# Designing a minibinder against a Colletotrichum BTB domain-containing protein

The target is a BTB domain-containing protein from the Colletotrichum graminicola species complex.

Target sequence: METPTSIVSRFGGNDHALIESGLLADYEVECDGKTWRLHKVILCSRSSFFKKLILDYPSQVKTGNHVAILDFNAQQMGLVISYIYAGNIQFNCMVQKGERLQTAIQLLILDAYFDVDNLYEDVNNHLYDYMIPQILISARLGDLSVDLKDWVAAGRLVYSGFSKARDKIKEDFLKITFDFPDLRKQILKSPEFKELCLKYRDFSSDSMLKLLKDGIIVPQ

Starting binder: RKKDKEKVYKVFERASPETQLLFFIFFIYRYEKENGDPELDIEMSEEEYEEGEEEFERIEEEIEEEE

Co-folded model of the target and the binder:
Amino acid sequence: METPTSIVSRFGGNDHALIESGLLADYEVECDGKTWRLHKVILCSRSSFFKKLILDYPSQVKTGNHVAILDFNAQQMGLVISYIYAGNIQFNCMVQKGERLQTAIQLLILDAYFDVDNLYEDVNNHLYDYMIPQILISARLGDLSVDLKDWVAAGRLVYSGFSKARDKIKEDFLKITFDFPDLRKQILKSPEFKELCLKYRDFSSDSMLKLLKDGIIVPQ
Amino acid sequence: RKKDKEKVYKVFERASPETQLLFFIFFIYRYEKENGDPELDIEMSEEEYEEGEEEFERIEEEIEEEE
């Protein structure tokens, strides 16, 4: 796989290298059995979640220099930490054709939790500048089986939980699903679409409403 | 227009999950065939189309009788 996108780090390579070295680390993040030695100044300046955690609760006895994150796995935590330090999307998290959409959705879900500067915009830009065009090429060639499995996995991530931040992610997922005729056509005929509609009734309802609102279906 | 979209949505919401799946294809196919501009180029067998018409009419009648 070749993805020469977002090579220039927003913060240069020096900040990202601090993850590995731990040089001057003053904070620990633990998740899924893995521990990162990190830097309060970087975390607080780039994530509202960490800013509030570190600065707004300094009087809590055990949380001054350590946090355990329970809602994600180590891979997910590594993705968001790499982004916080590099300021660009680490494309090794999107290297496999069959994991592109679900990885993008995971990053949006992580951003809803960690509120990381520029992450949502960068994911959307990468999605529409690179991922969608590649998927549309595959659709025109009739070779969407891997992409449809990725799409339905992304849909499961979107529709399997509740959160106010999830409304925006649901809207983005529906745009991916229905805004591109060549892709929309293949999705609507697919067993993956049937699976998602049957498992998540909200997805079925949201989909019909989107089709009506956008004028893709016009009542006679 | 708005009321026509609302009616289609009411029928859709009332339908069983299997009929909802049929309706996705049925509504697109009917619209594109009637307007002669098939952007999605959806294919539908004659049997499926007839089933879509029958189910839509059946559910529409149920809604009208409750109203």

All structures and binding outcomes described here were computed, not measured.

## Round 1

The starting binder received p.Phe12Ile/p.Glu13Asp/p.Leu40Gln. In its first helix, Phe12 had rested against target Ser204 and Met208, and Glu13 had hydrogen-bonded to target Ser205. Leu40, in a loop, had touched target Arg184.

The variant was predicted to bind far worse and was dropped. Ile12 met target Met208 and Ile217, Asp13 formed a salt bridge with Arg201, and Gln40 moved to Pro181. Losing an aromatic ring and a hydrophobic loop residue may have cost more than the salt bridge returned, though the effects could not be separated.

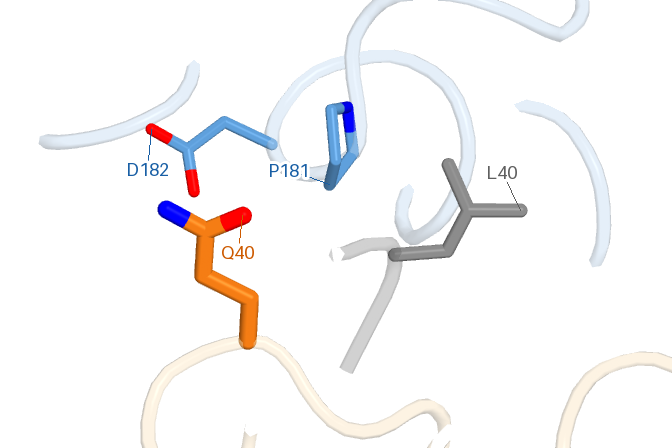
The p.Leu40Gln site near target Pro181 and Asp182, with the old binder laid onto the new pose (old side chain gray, new orange, target residues blue). Here and below, any dashes link polar atoms that lie close in one sampled model; the text goes by what most predictions agree on, which may be fewer bonds.

## Round 2

Again from the starting binder, p.Lys3Tyr replaced an N-terminal loop residue that had no steady contact with the target.

This was predicted to be beneficial and became the running best. Tyr3 found no lasting partner either. Elsewhere, binder Ile28 reached target Leu188 while a few contacts near the N-terminus lapsed, but these shifts did not clearly explain the gain.

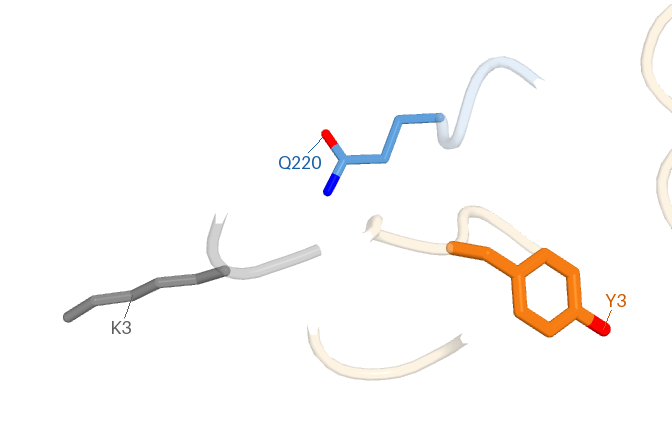
The p.Lys3Tyr site and target Gln220, with the old binder laid onto the new pose.

## Round 3

Next came p.Lys5Ala/p.Ile25Tyr/p.Leu40Ile. Lys5, in the first helix, had lain against target Leu212 and hydrogen-bonded to its backbone. Ile25, in the second helix, had only grazed target Leu188, and Leu40 had touched Arg184 and Lys185.

The design was expected to be a stronger binder, and all three replacements joined Tyr3 in the running best. Ala5 sat against target Pro219. Tyr25 hydrogen-bonded to the backbone of Leu188 and leaned on Lys194. Ile40 nestled among Lys185, Leu188 and Lys189, making a backbone hydrogen bond to the last. Lysine stems offer nonpolar surface, so fuller coverage of this patch plausibly helped, although no single replacement could be credited.

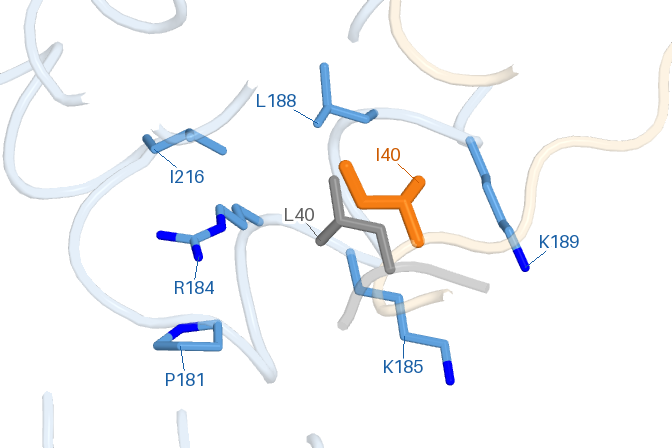
The p.Leu40Ile site with target Pro181, Arg184, Lys185, Leu188, Lys189 and Ile216.

## Round 4

In p.Phe12Met/p.Phe23Tyr/p.Arg30Ala, Phe12 had covered target Ser204 and Met208, while second-helix residues Phe23 and Arg30 had merely brushed Met208 and Gln220, respectively.

The combination was predicted to be strongly deleterious and was discarded. Met12 retained only target Met208, Tyr23 remained marginal, and Ala30 had no steady partner. A flexible methionine may have been a poor substitute for the flat ring, though the other replacements could also have contributed.

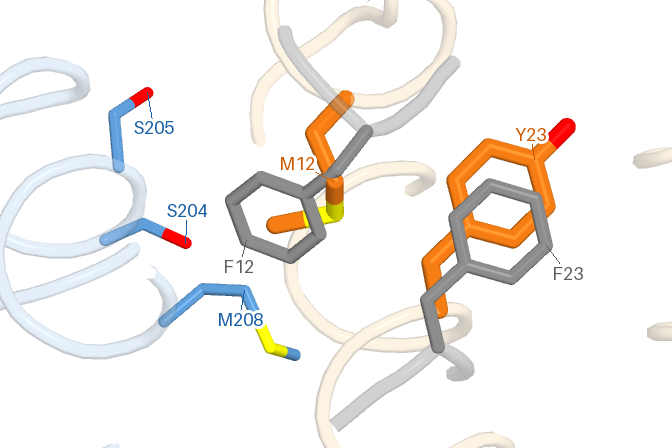
The p.Phe12Met/p.Phe23Tyr sites with target Ser204, Ser205 and Met208.

## Round 5

The lone replacement p.Glu18Trp altered a residue early in the second helix that had lain against target Leu198.

A weaker binder was predicted, so Glu18 stayed. Trp18 touched the same leucine and nothing new, while binder Tyr3, Ala5 and Val8 lost contacts with target Pro219 or Gln220. The bulky ring may have disturbed the pose, but the contacts gave no firm explanation.

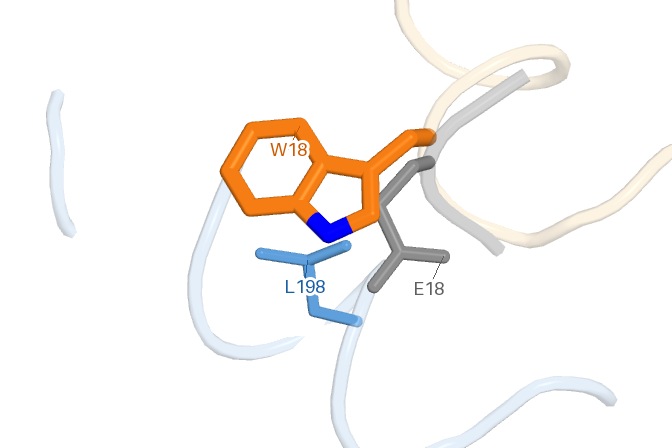
The p.Glu18Trp site beside target Leu198.

## Round 6

This round combined p.Glu34Leu/p.Glu39Tyr/p.Ile42Leu. Glu34, in the second helix, had touched target Gln220. In the following loop, Glu39 had contacted Pro181 and formed a salt bridge with Arg184, while Ile42 had skimmed Lys189.

The set was predicted to be neutral and was not kept. Neither leucine held a steady contact. Tyr39 lay against target Arg184, Leu211 and Ile216, with a backbone hydrogen bond to the arginine. Its new packing may have offset the lost interactions, or those may have mattered little.

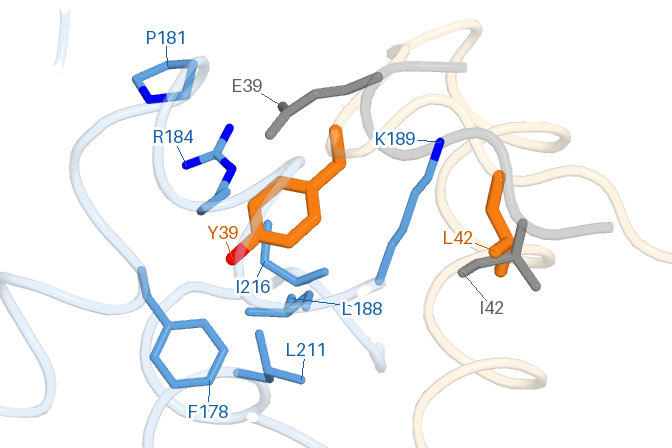
The p.Glu39Tyr/p.Ile42Leu sites with target Phe178, Pro181, Arg184, Leu188, Lys189, Leu211 and Ile216.

## Round 7

On its own, p.Glu39Arg reversed the charge of the loop residue that had touched target Pro181 and paired with Arg184.

Predicted binding was essentially unchanged, and the running best stood. Arg39 hydrogen-bonded instead to the backbones of target Gly215 and Ile216. The salt bridge therefore seemed replaceable, perhaps because a long side chain here could find other partners.

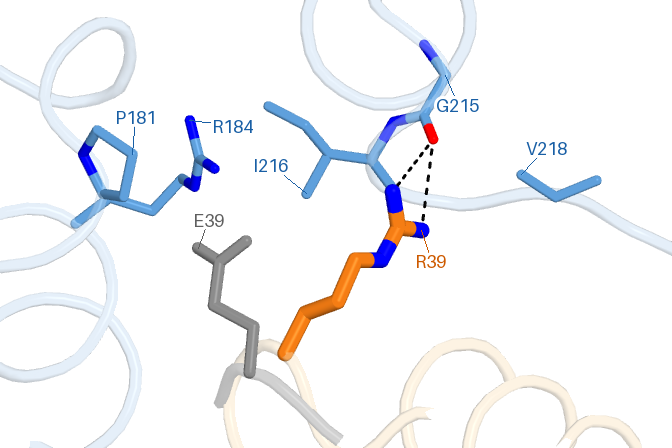
The p.Glu39Arg site with target Pro181, Arg184, Gly215, Ile216 and Val218.

## Round 8

The replacements were p.Phe12Tyr/p.Phe27Leu/p.Ile40Val. Phe12 had faced target Ser204 and Met208, Phe27 in the second helix had lightly touched Ile217, and Ile40 had engaged Lys185, Leu188 and Lys189.

The result was expected to be a much weaker binder and was set aside. Tyr12 added hydrogen bonds to target Ser204, and Leu27 met Met208 and Ile217. However, Val40 lost all steady contact, and binder Tyr9 left target Met208 and Leu212. Valine may have been too short to secure the loop, or the new hydroxyl may have displaced the first helix.

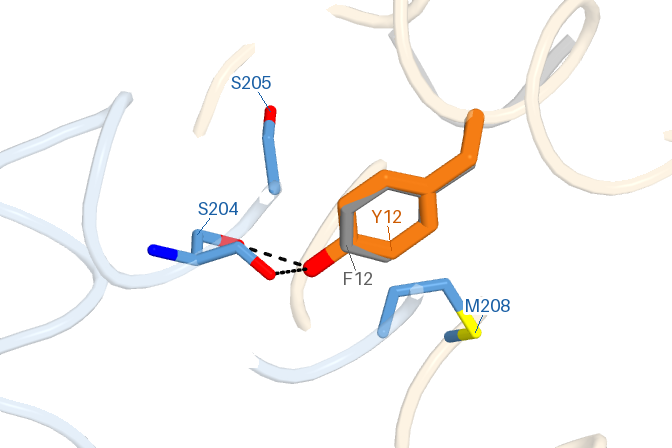
The p.Phe12Tyr site with target Ser204, Ser205 and Met208.

## Round 9

With p.Asp4Ser/p.Tyr25Ile/p.Glu39Asp, position 25 returned to its starting residue. Asp4, in the N-terminal loop, had grazed target Pro219. Tyr25 had engaged the Leu188 backbone and Lys194, and Glu39 had contacted Pro181 and Arg184.

This variant was predicted to bind worse and went no further. Ser4 and Asp39 had no steady contacts, and Ile25 scarcely reached target Leu188. Since position 39 had tolerated other residues, losing Tyr25 was the likelier cause, though the short aspartate might also have played a part.

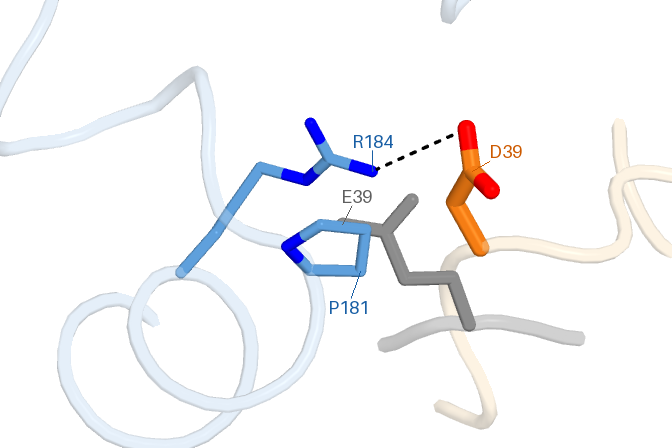
The p.Glu39Asp site with target Pro181 and Arg184, with the old binder laid onto the new pose.

## Round 10

The replacement p.Tyr3Trp enlarged a residue whose backbone, in the running best, hydrogen-bonded to that of target Gln220.

It was predicted to be neutral, and Tyr3 was retained. Trp3 only skimmed target Pro219 and Gln220, while binder Ala5 and Val8 gained contact with Leu212. Either ring seemed acceptable, and the backbone bond appeared dispensable.

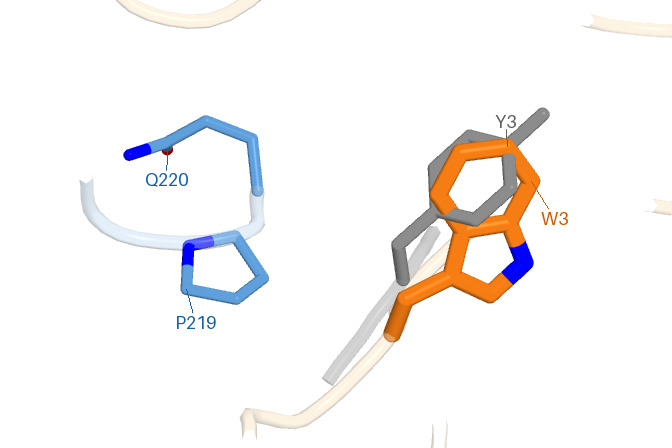
The p.Tyr3Trp site near target Pro219 and Gln220.

## Round 11

Next was p.Ala5Gly/p.Ala15Ser/p.Tyr25Phe. Ala5 had touched target Pro219, and Ala15, between the helices, had made a backbone hydrogen bond to Arg201. Tyr25 had bonded to Leu188 and leaned on Lys194.

The trio was predicted to be deleterious and was not adopted. Gly5 made only glancing contacts, and Ser15 preserved the backbone bond. Phe25 still met target Lys194 but lacked the hydroxyl to bond with Leu188. That loss fitted round 9, although glycine could also have loosened the first helix.

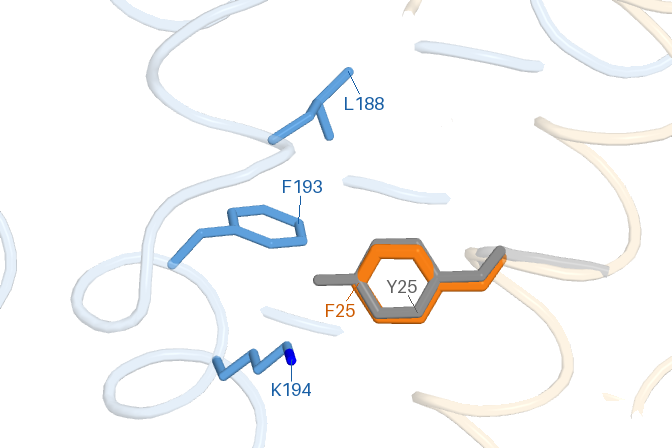
The p.Tyr25Phe site with target Leu188, Phe193 and Lys194.

## Round 12

In p.Lys2Gly/p.Lys7Ser/p.Phe24Met, Lys2 had touched target Gln220 and Lys7 had lacked a steady partner. Phe24, in the second helix, had sat among target Phe193, Cys197, Ser204, Ser207, Met208 and Leu211.

The design was expected to bind about as well, leaving the running best in place. Gly2 grazed target Gln220 and Ser7 stayed unengaged. Met24 kept Phe193, Ser207 and Leu211, and binder Leu21 also reached Phe193. A pliable hydrophobic side chain apparently filled enough of this pocket.

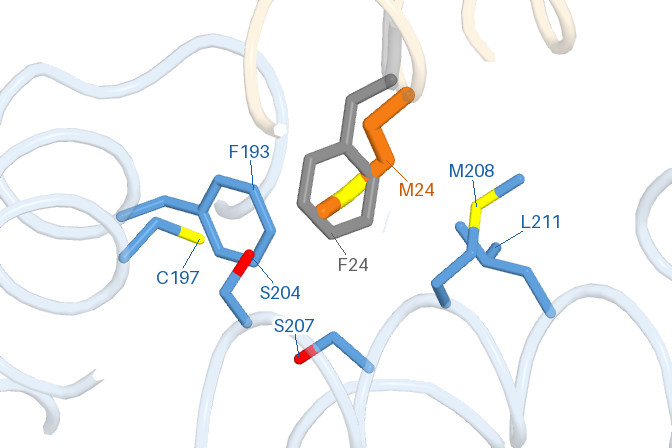
The p.Phe24Met site among target Phe193, Cys197, Ser204, Ser207, Met208 and Leu211.

## Round 13

The replacement p.Tyr31Ser removed a second-helix ring that had rested on target Ile217 and Val218.

The predicted effect was neutral, and Tyr31 stayed. Ser31 still touched target Ile217 and hydrogen-bonded to the Val218 backbone, while binder Phe27 gained contact with Ile217. Together these may have compensated for the ring.

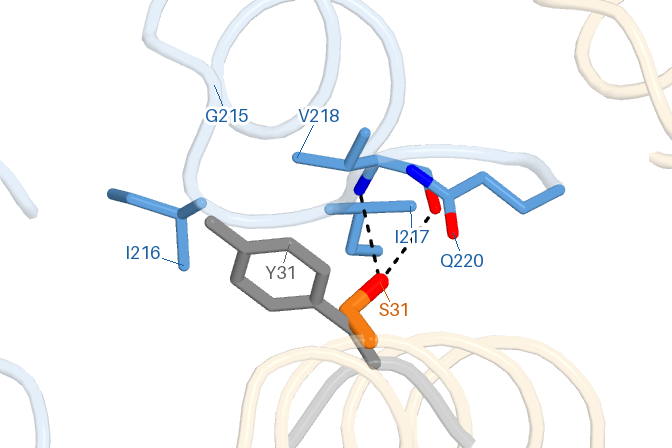
The p.Tyr31Ser site with target Gly215, Ile216, Ile217, Val218 and Gln220.

## Round 14

With p.Glu34Asp, the side chain lying against target Gln220 was shortened but kept its charge.

No real change in binding was predicted, and it was not carried forward. Asp34 only just reached the glutamine, suggesting that this peripheral contact contributed little.

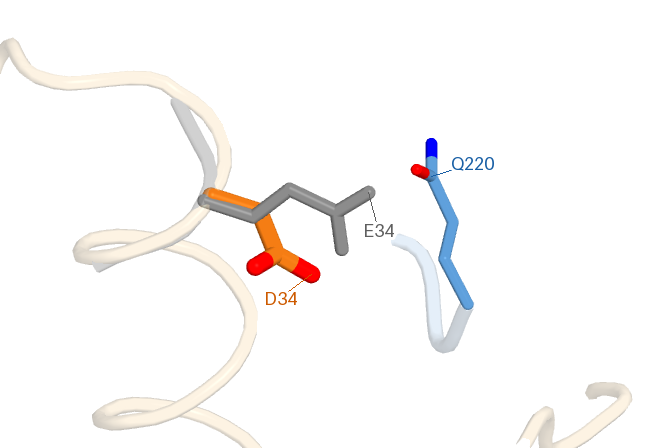
The p.Glu34Asp site beside target Gln220.

## Round 15

In p.Arg1Gly/p.Glu34Arg/p.Asp41Glu, Glu34 had contacted target Gln220, while loop residues Arg1 and Asp41 had brushed Gln220 and Lys189, respectively.

These too were predicted to be neutral and were not kept. Each new residue only grazed the same partner, and binder Tyr3 lost its backbone bond to target Gln220. Charge at position 34 seemed unimportant.

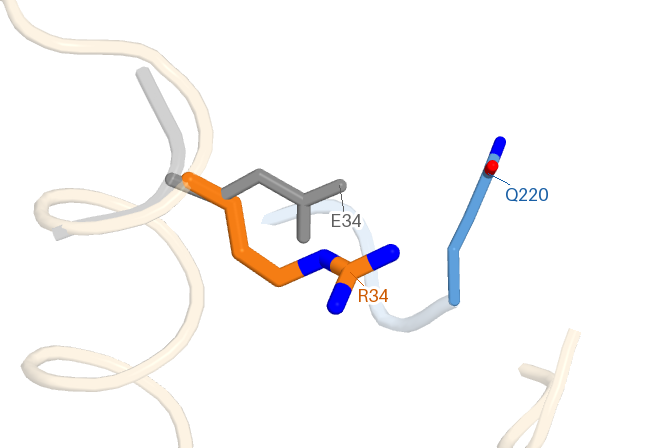
The p.Glu34Arg site beside target Gln220.

## The best design and what the target favors

The overall best came from round 3 and carried p.Lys3Tyr/p.Lys5Ala/p.Ile25Tyr/p.Leu40Ile. It was predicted to bind better than the starting binder, with a confidently modelled interface.

Final binder: RKYDAEKVYKVFERASPETQLLFFYFFIYRYEKENGDPEIDIEMSEEEYEEGEEEFERIEEEIEEEE

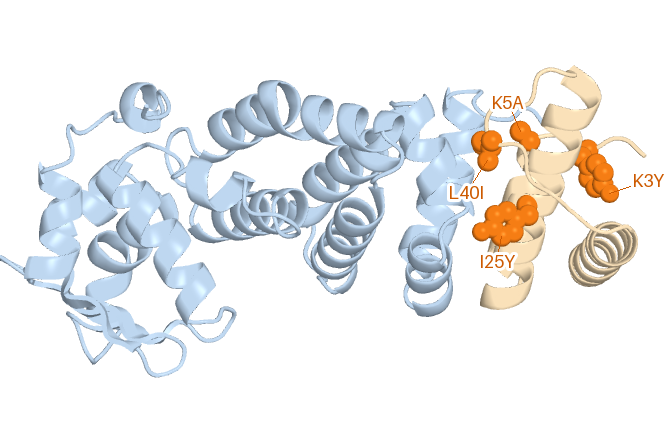
The whole final complex, with the target pale blue, the binder pale orange and side chains that differ from the start as orange spheres.

The predictions favored hydrophobic coverage of the target's C-terminal helices and tail. Binder Tyr9, Phe12, Leu21, Phe24 and Ile28 covered a surface including target Leu188, Phe193, Leu198, Met208, Leu212 and Ile217, with Gln20 hydrogen-bonding to Arg201 and Ser204. Of these binder positions, only 12 and 24 were varied. Position 24 accepted methionine, whereas every design lacking Phe12 was predicted to bind far worse, always with other replacements present.

Around target Leu188, the predictions favored tyrosine at binder position 25, whose hydroxyl could reach the backbone, and isoleucine at 40, though neither was tested alone. An aromatic residue was favored over lysine at 3, and alanine at 5 was part of an improved design. Positions 31, 34 and 39 tolerated quite different side chains.

The models argued against tryptophan at 18 and, less certainly, against replacing Phe12 or Tyr25, glycine at 5, and valine or glutamine at 40. New hydrogen bonds or salt bridges alone did not ensure better predicted binding.